# Tuning an antibody against the S1 motif domain of bS1A

The target is the S1 motif domain of small ribosomal subunit protein bS1A from Synechocystis sp. Its site is formed mostly by strands and loops, mixing exposed arginines with hydrophobic patches. The binder is an antibody Fv. All structures and outcomes here are computed predictions, unconfirmed by experiment.

Target sequence: DATVRSNVFATNRGGALVRIEGLRGFIPGSHISAREAKEDLVGEDLPLKFLEVDEERNRLVLSHR

Starting design: VH: QVQLVQSGAEVKKPGASVKVSCKGSGYDFSDHEIHWVRQAPGQRLEWIGEINPSDRKTRYNQKFKGRVTLTVDISASTAYMELSSLRSEDTAVYYCARPSLFGWYNDIWGQGTLVTVSS VL: DVVMTQSPLSLPVTPGEPASISCRSSQSVVEDFGFGSLNWYLQKPGQSPQLLIYGDSYRYSGVPDRFSGSGSGTDFTLKISRVEAEDVGVYYCMQGDETSLTFGQGTKVEIK

Folding the sequences together gives this model.
């Protein structure tokens, strides 16, 4: 239930990329709220919820829903 | 356990349409895209398109644009692929697949649906 | 469109011996900020494809450690350190870009 804010710095085929506390974070396209194109999110500061943590690969999966 | 279960084999005549279903279970259906991939006899796997169940946005391989329609029924946890104006070259096994949350690599596949187009 | 080219297309192997499959892309397969874009699948006879390697080199859950992926840019390799009878089938590389997903032709591995 914790919410964090982070800036989208890039997108790829599957979604949007952020950084949180030095870790790489990924927002899957299925978890991008509203009808915004993911490319329009670059530079936007978004409220995000944690979905999963991949400690082995130092990656986070987040939701903007 | 996470599963994708597809509808049964179909035999169609040229010019007809086919609609293949793909029911997901064991996960929140809106959390993952559904991709459709086909394999004609002796041929490589060929991506048809994808649908995001949460907003119903689709992306199609240009080869199939105009003939394929992807839809979902969230309440039934089911995705559908409809292919129209069938030709003999469309004879193939059609798969649905679910990509990982970490990317677009498909980690769960349906069992496949054979569609045969013959006169 | 990106073209993925595998070699060899047919690979008869003796059980217990190593095997190596090459995949070459027509365009650089760029690392996606640590999320990878080159994947390997095995399709055993009569079955759906199953994921072996994602993100160029990461083994998917449950995949034996005799399978390893390596490479970058345009050249990628899947290795099986010691082939077992259950490893027969067709191996595909796959990459995705912003517009499409593209599979290689497949490499049929069979016991000789």
């Amino acid at each position: 239930d914790a919410t964090v804010r982070s800036n989208v710095f890039a997108t790829n085929r599957g979604g949007a990329l952020v950084r949180i506390e030095g870790l790489r974070g990924f927002i899957p396209g299925s978890h991008i709220s509203a009808r915004e194109a993911k490319e329009d999110l670059v530079g936007e500061d978004l409220p995000l919820k944690f979905l999963e943590v991949d400690e082995e690969r130092n990656r986070l999966v987040l939701s903007h829903r | 356990q996470v599963q994708l279960v597809q509808s049964g084999a179909e035999v169609k005549k040229p010019g007809a349409s086919v609609k293949v279903s793909c029911k997901g279970s064991g996960y929140d259906f809106s959390d993952h895209e559904i991709h459709w991939v086909r394999q004609a006899p002796g041929q490589r796997l060929e991506w048809i398109g994808e649908i995001n169940p949460s907003d119903r946005k689709t992306r199609y391989n240009q080869k199939f644009k105009g003939r394929v329609t992807l839809t979902v029924d969230i309440s039934a946890s089911t995705a559908y692929m409809e292919l129209s104006s069938l030709r003999s070259e469309d004879t193939a096994v059609y798969y649905c697949a679910r990509p990982s949350l970490f990317g677009w690599y498909n980690d769960i596949w349906g069992q496949g649906t054979l569609v045969t187009v013959s006169s | 469109d990106v073209v993925m080219t595998q070699s060899p297309l047919s690979l008869p192997v003796t059980p217990g011996e190593p095997a190596s499959i090459s995949c070459r892309s027509s365009q650089s397969v760029v690392e996606d900020f640590g999320f990878g874009s080159l994947n390997w699948y095995l399709q055993k006879p009569g079955q759906s494809p199953q994921l072996l390697i994602y993100g160029d080199s990461y083994r998917y859950s449950g995949v034996p450690d005799r399978f390893s992926g390596s490479g970058s840019g345009t050249d990628f390799t899947l290795k099986i350190s010691r082939v077992e009878a259950e490893d027969v089938g067709v191996y595909y590389c796959m990459q995705g870009d912003e517009t499409s997903l593209t599979f290689g032709q497949g490499t049929k591995v069979e016991i000789k």

Numbering runs sequentially along each chain rather than following an antibody scheme. Binder residues are marked heavy or light, and all others belong to the target.

## 1. What does light L101N do in CDR-L3?

It is predicted to strengthen binding and is carried forward. The leucine rests against target Arg13, whereas the asparagine forms a hydrogen bond to it. A small polar amide probably suits this charged loop residue better than a hydrocarbon does. Other contacts shift too: light Phe33 reaches Gly25, light Phe35 reaches Gly14, and heavy Trp104 leaves Asn12.

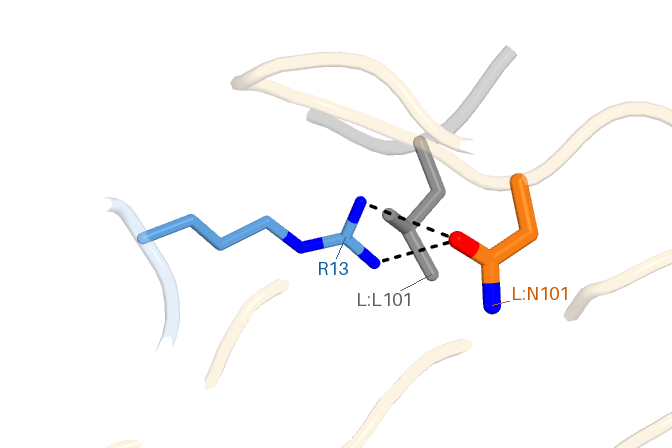
Light L101N beside target Arg13, with the old side chain in gray, the new one in orange and the target in blue. Each close-up shows one of several predicted models, with close polar atoms joined by dashes; the text follows the consensus of the predictions, so the two can differ.

## 2. How does light D32Q fare in CDR-L1?

It ranks worse than the best design so far and is dropped. Both residues hydrogen-bond through their backbone to target Asn12, but only the aspartate makes a salt bridge with Arg24. Glutamine is neutral, so the missing charge pair is the likely cost.

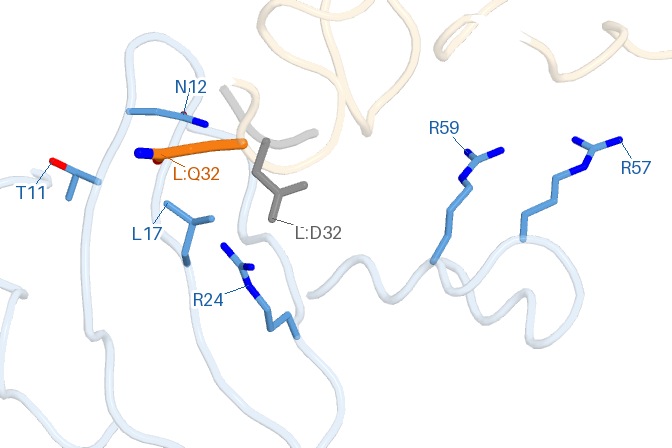
Light D32Q with target residues including Asn12 and Arg24.

## 3. Does heavy F102I make a difference in CDR-H3?

Predicted binding is essentially unchanged, and the phenylalanine stays. Its ring lies against target Glu52, Val53, Asp54 and Val61, while isoleucine keeps only Val61. This suggests that the ring's wider reach over a partly acidic stretch adds little.

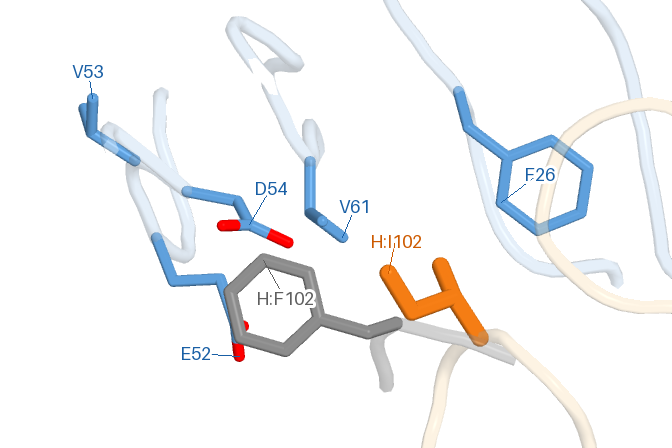
Heavy F102I near target Glu52, Val53, Asp54 and Val61.

## 4. What about heavy F102Y at the same position?

It ranks about the same and is not adopted at this step. Tyrosine keeps the contact with target Val61 and trades the remaining packing for a hydrogen bond to Asp54. Phenylalanine, isoleucine and tyrosine all touch Val61, which may be why they perform alike.

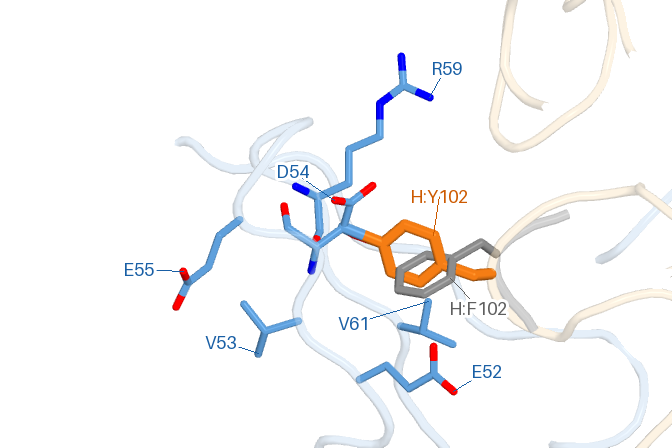
Heavy F102Y with target residues including Asp54 and Val61.

## 5. What follows from light G96S in CDR-L3?

Predicted binding stays level, so the glycine remains. Either residue only grazes target Arg13. There seems to be room for serine, but its hydroxyl finds no new partner on the target.

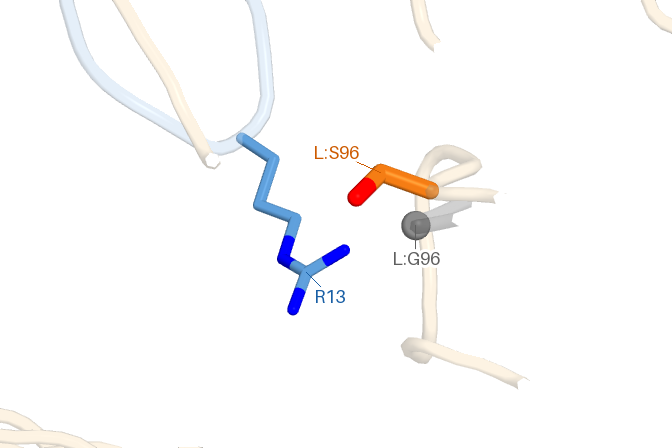
Light G96S next to target Arg13.

## 6. How does heavy E33Y in CDR-H1 affect the design?

Predicted binding is improved, and the mutation is kept. The glutamate has no consistent contact with the target, while tyrosine lies against Gly29 and Ser30. Glycine leaves a loop's backbone exposed, plausibly offering a good surface for a flat ring. The gain comes despite a lost hydrogen bond from heavy Ser30 to target Arg65.

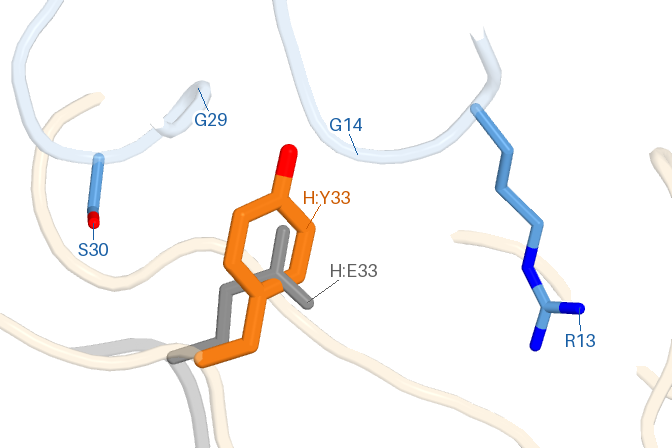
Heavy E33Y with target Arg13, Gly14, Gly29 and Ser30.

## 7. Does light Y58L matter in CDR-L2?

The variant ranks about level with the best design so far and is set aside. Leucine touches target Glu56 and Arg57 just as tyrosine does, so an aromatic ring appears unnecessary. Elsewhere, light Glu31 gains salt bridges with Arg57 and Arg59, while the heavy chain loses packing against Ala34 and Arg13. These shifts may cancel.

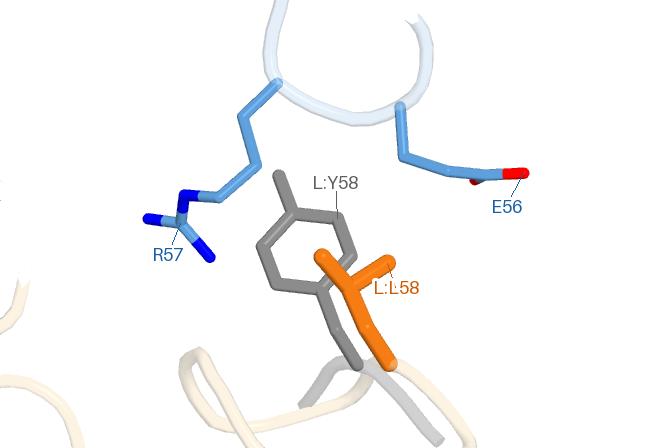
Light Y58L beside target Glu56 and Arg57.

## 8. What happens when light F35Y joins light D97Y?

The pair is predicted to weaken binding and is discarded. In CDR-L1, light Phe35 covers target Asn12, Arg13 and Gly14, but tyrosine retains only Gly14. In CDR-L3, replacing light Asp97 removes a backbone hydrogen bond to Arg13, and neighboring light Glu98 also lets go of that loop. The added bulk may disturb the fit, though neither mutation is tested alone.

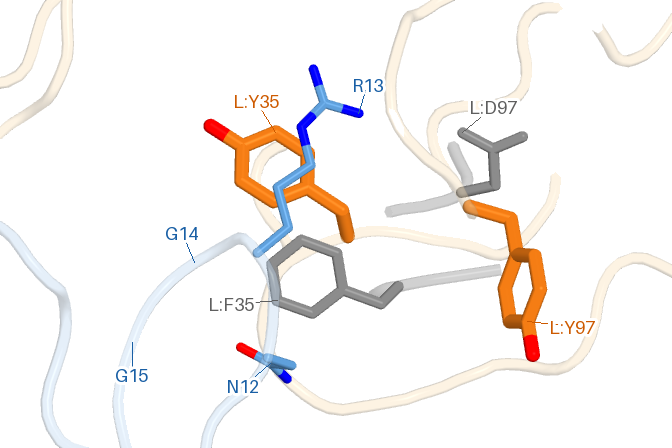
Light F35Y and light D97Y by the target stretch from Asn12 to Gly15.

## 9. How do heavy S30N and heavy E50N fare together?

They rank far worse, and neither is kept. Beforehand, heavy Ser30 in CDR-H1 hydrogen-bonds through its backbone to target Arg65, and heavy Glu50 in CDR-H2 forms a salt bridge with Arg13. The variant cannot be placed reliably on the target, so its contacts are unknown. Losing the charge opposite Arg13 is a plausible but unproven cause.

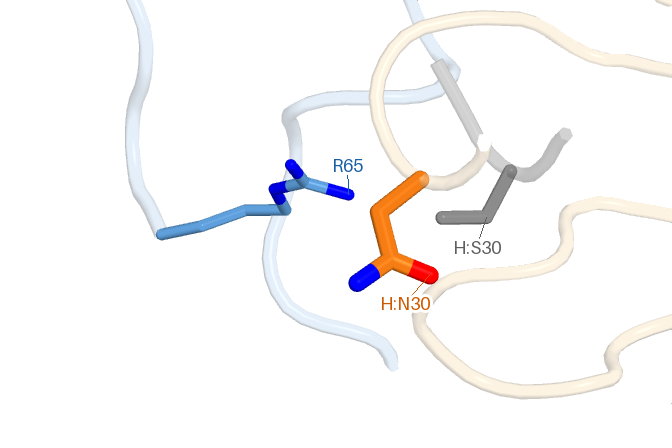
Heavy S30N near target Arg65.

## 10. What comes of light F33Y with light S100P?

Predicted binding is sharply reduced, so both are dropped. Light Phe33 in CDR-L1 nestles among target Leu17, Arg24, Gly25, Phe26 and Arg59. Tyrosine instead touches Ala10 and Leu17, with a backbone hydrogen bond to Arg24.

In CDR-L3, proline loses the backbone hydrogen bond that light Ser100 makes to Arg13. That arginine also parts from light Asp97 and bonds to light Gly96 and light Thr99. Either rearrangement could contribute, and this step cannot separate them.

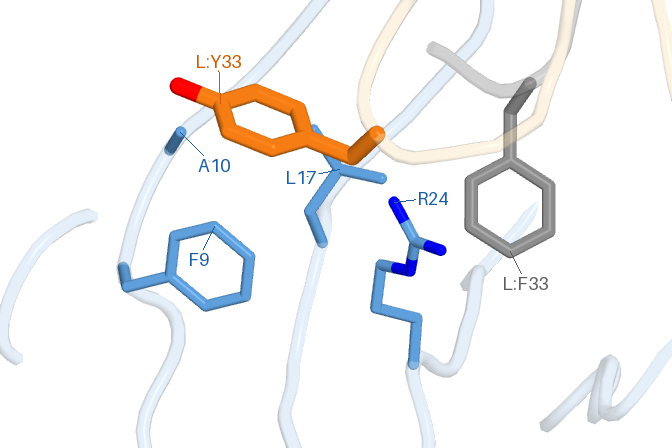
Light F33Y near target Phe9, Ala10, Leu17 and Arg24, with the old binder laid onto the new pose.

## 11. What is the effect of heavy N52Y in CDR-H2?

It is predicted to weaken binding greatly and is rejected. The asparagine hydrogen-bonds to the backbone of target Gly29 and sits against Ser30. No dependable arrangement emerges for the variant, but a large ring probably cannot reproduce this close polar fit.

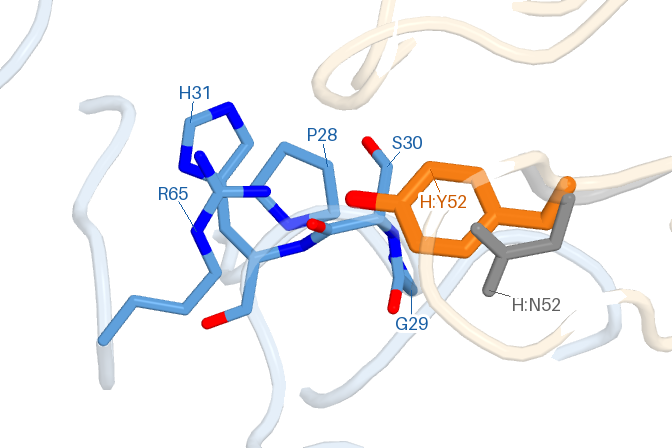
Heavy N52Y near target Gly29 and Ser30, with the variant laid onto the earlier design's pose.

## 12. Where do light G55S and light N101R leave the design?

It ranks far worse, and the best design so far stands. Light Gly55 in CDR-L2 only brushes target Arg57, and serine makes no lasting contact. In CDR-L3, the hydrogen bond from light Asn101 to Arg13 gives way to an arginine pressed against that same positive residue, and light Ser100 loses its bond there too. Charge repulsion is a likely explanation, although the serine's share is unknown.

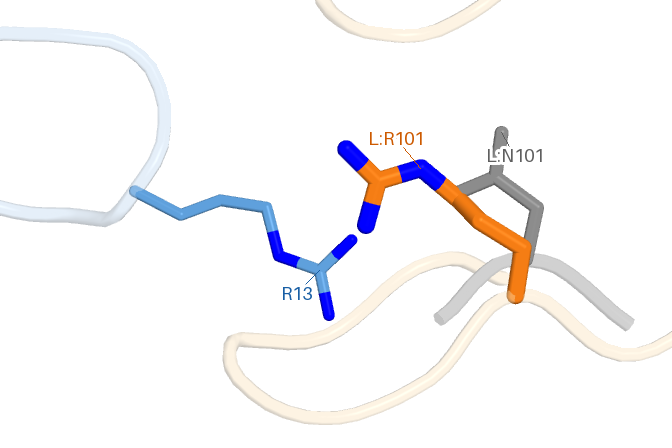
Light N101R beside target Arg13.

## 13. What do heavy E50D and light N101E do as a pair?

Predicted binding is greatly reduced, and the pair is left behind. Both original residues engage target Arg13, heavy Glu50 by a salt bridge and light Asn101 by a hydrogen bond. The variant's placement is too uncertain to read contacts from. Since both replacements are acidic, opposite charge alone seems insufficient: one side chain gets shorter, the other longer, and they may repel each other.

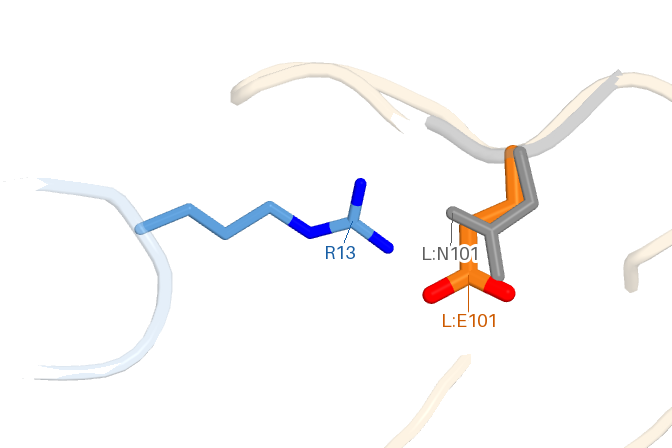
Light N101E by target Arg13, with the variant laid onto the earlier design's pose.

## 14. How does heavy F102Y combine with heavy W104F in CDR-H3?

The combination ranks better and becomes the best design so far. Heavy Tyr102 keeps target Val61 and meets Phe26 in place of Glu52, Val53 and Asp54. Heavy Phe104 covers Arg13 and Gly14 as the tryptophan does, and light Glu31 gains a salt bridge with Arg59.

The smaller ring may let the loop settle against a more hydrophobic surface. Heavy F102Y alone is neutral in the earlier design of step 4, but heavy W104F is never isolated, so the credit belongs to the pair.

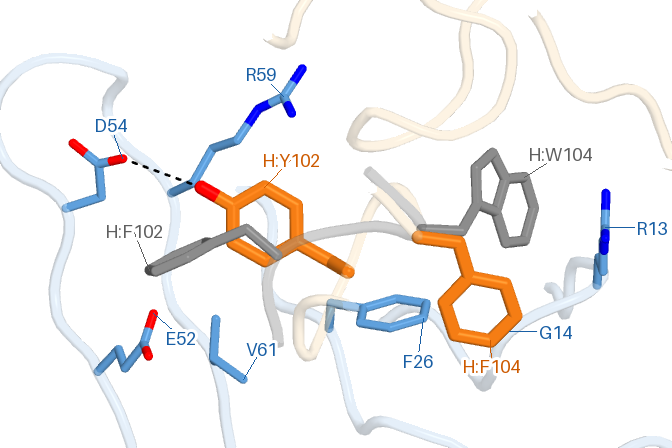
Heavy F102Y and heavy W104F with target residues including Arg13, Gly14, Phe26 and Val61.

## 15. What does light S100P do on its own?

It is predicted to weaken binding substantially, so the serine stays. The backbone hydrogen bond to target Arg13 disappears, and new bonds from light Gly96 and light Thr99 apparently fail to compensate. Farther away, light Asp32 loses Arg24 and heavy Tyr102 loses Phe26. Proline restricts the backbone and has no amide hydrogen, so it may reshape CDR-L3. This could account for step 10, leaving the effect of light F33Y unresolved.

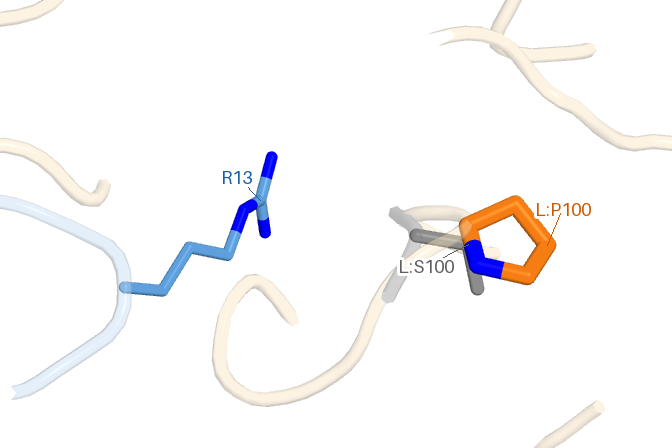
Light S100P next to target Arg13.

## 16. How does the design respond to heavy N52S with light E98W?

It ranks far worse, and neither mutation is retained. Heavy Asn52 in CDR-H2 holds target Gly29 and Ser30, while light Glu98 in CDR-L3 lies along Arg13 and hydrogen-bonds to its backbone. The variant yields no trustworthy structure to explain the drop. Serine may be too short, tryptophan too bulky, or both.

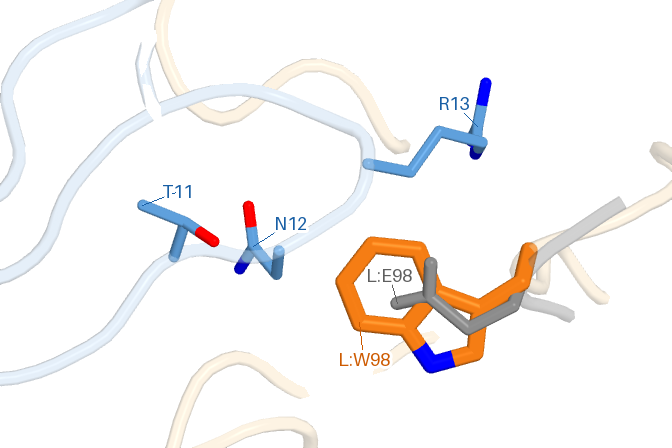
Light E98W near target Thr11, Asn12 and Arg13.

## Which design comes out on top?

The design from step 14 is the overall best and ranks far better than the start. It carries light L101N with heavy E33Y, F102Y and W104F.

Final design: VH: QVQLVQSGAEVKKPGASVKVSCKGSGYDFSDHYIHWVRQAPGQRLEWIGEINPSDRKTRYNQKFKGRVTLTVDISASTAYMELSSLRSEDTAVYYCARPSLYGFYNDIWGQGTLVTVSS VL: DVVMTQSPLSLPVTPGEPASISCRSSQSVVEDFGFGSLNWYLQKPGQSPQLLIYGDSYRYSGVPDRFSGSGSGTDFTLKISRVEAEDVGVYYCMQGDETSNTFGQGTKVEIK

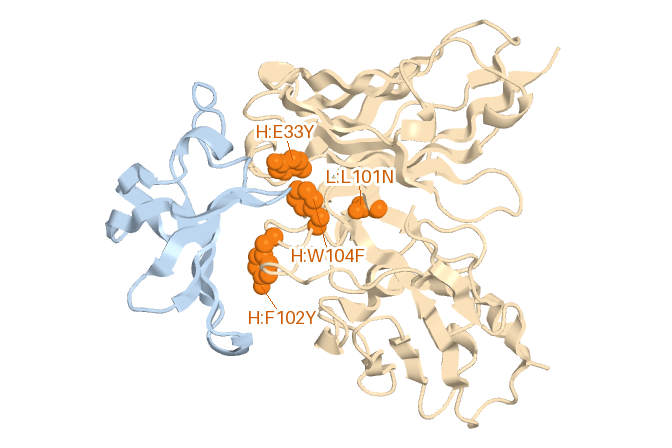
The whole final complex, with the target in pale blue, the binder in pale orange and the side chains that differ from the start as orange spheres.

## What does this target want from a binder?

The predictions favor a closely fitted polar pocket around target Arg13. Heavy Glu50 supplies an acid, light Asn101 a small neutral amide, and light Asp97, light Glu98 and light Ser100 further hydrogen bonds. At target Gly29 and Ser30, they favor an aromatic ring at heavy position 33 alongside the compact heavy Asn52.

On the target's strands, the preferred design pairs light Asp32 with Arg24 and sets light Phe33 against Leu17 and Phe26. In CDR-H3, it combines heavy Tyr102 on Phe26 and Val61 with heavy Phe104 on Arg13 and Gly14. Heavy position 102 and light position 58 tolerate the aliphatic replacements tried.

The predictions argue against proline at light 100, a bulky ring at heavy 52 and loss of the charge at light 32. Less certainly, because the evidence comes from paired mutations, they also discourage either charge at light 101, a shorter or neutral residue at heavy 50, and large aromatics at light 97 or 98.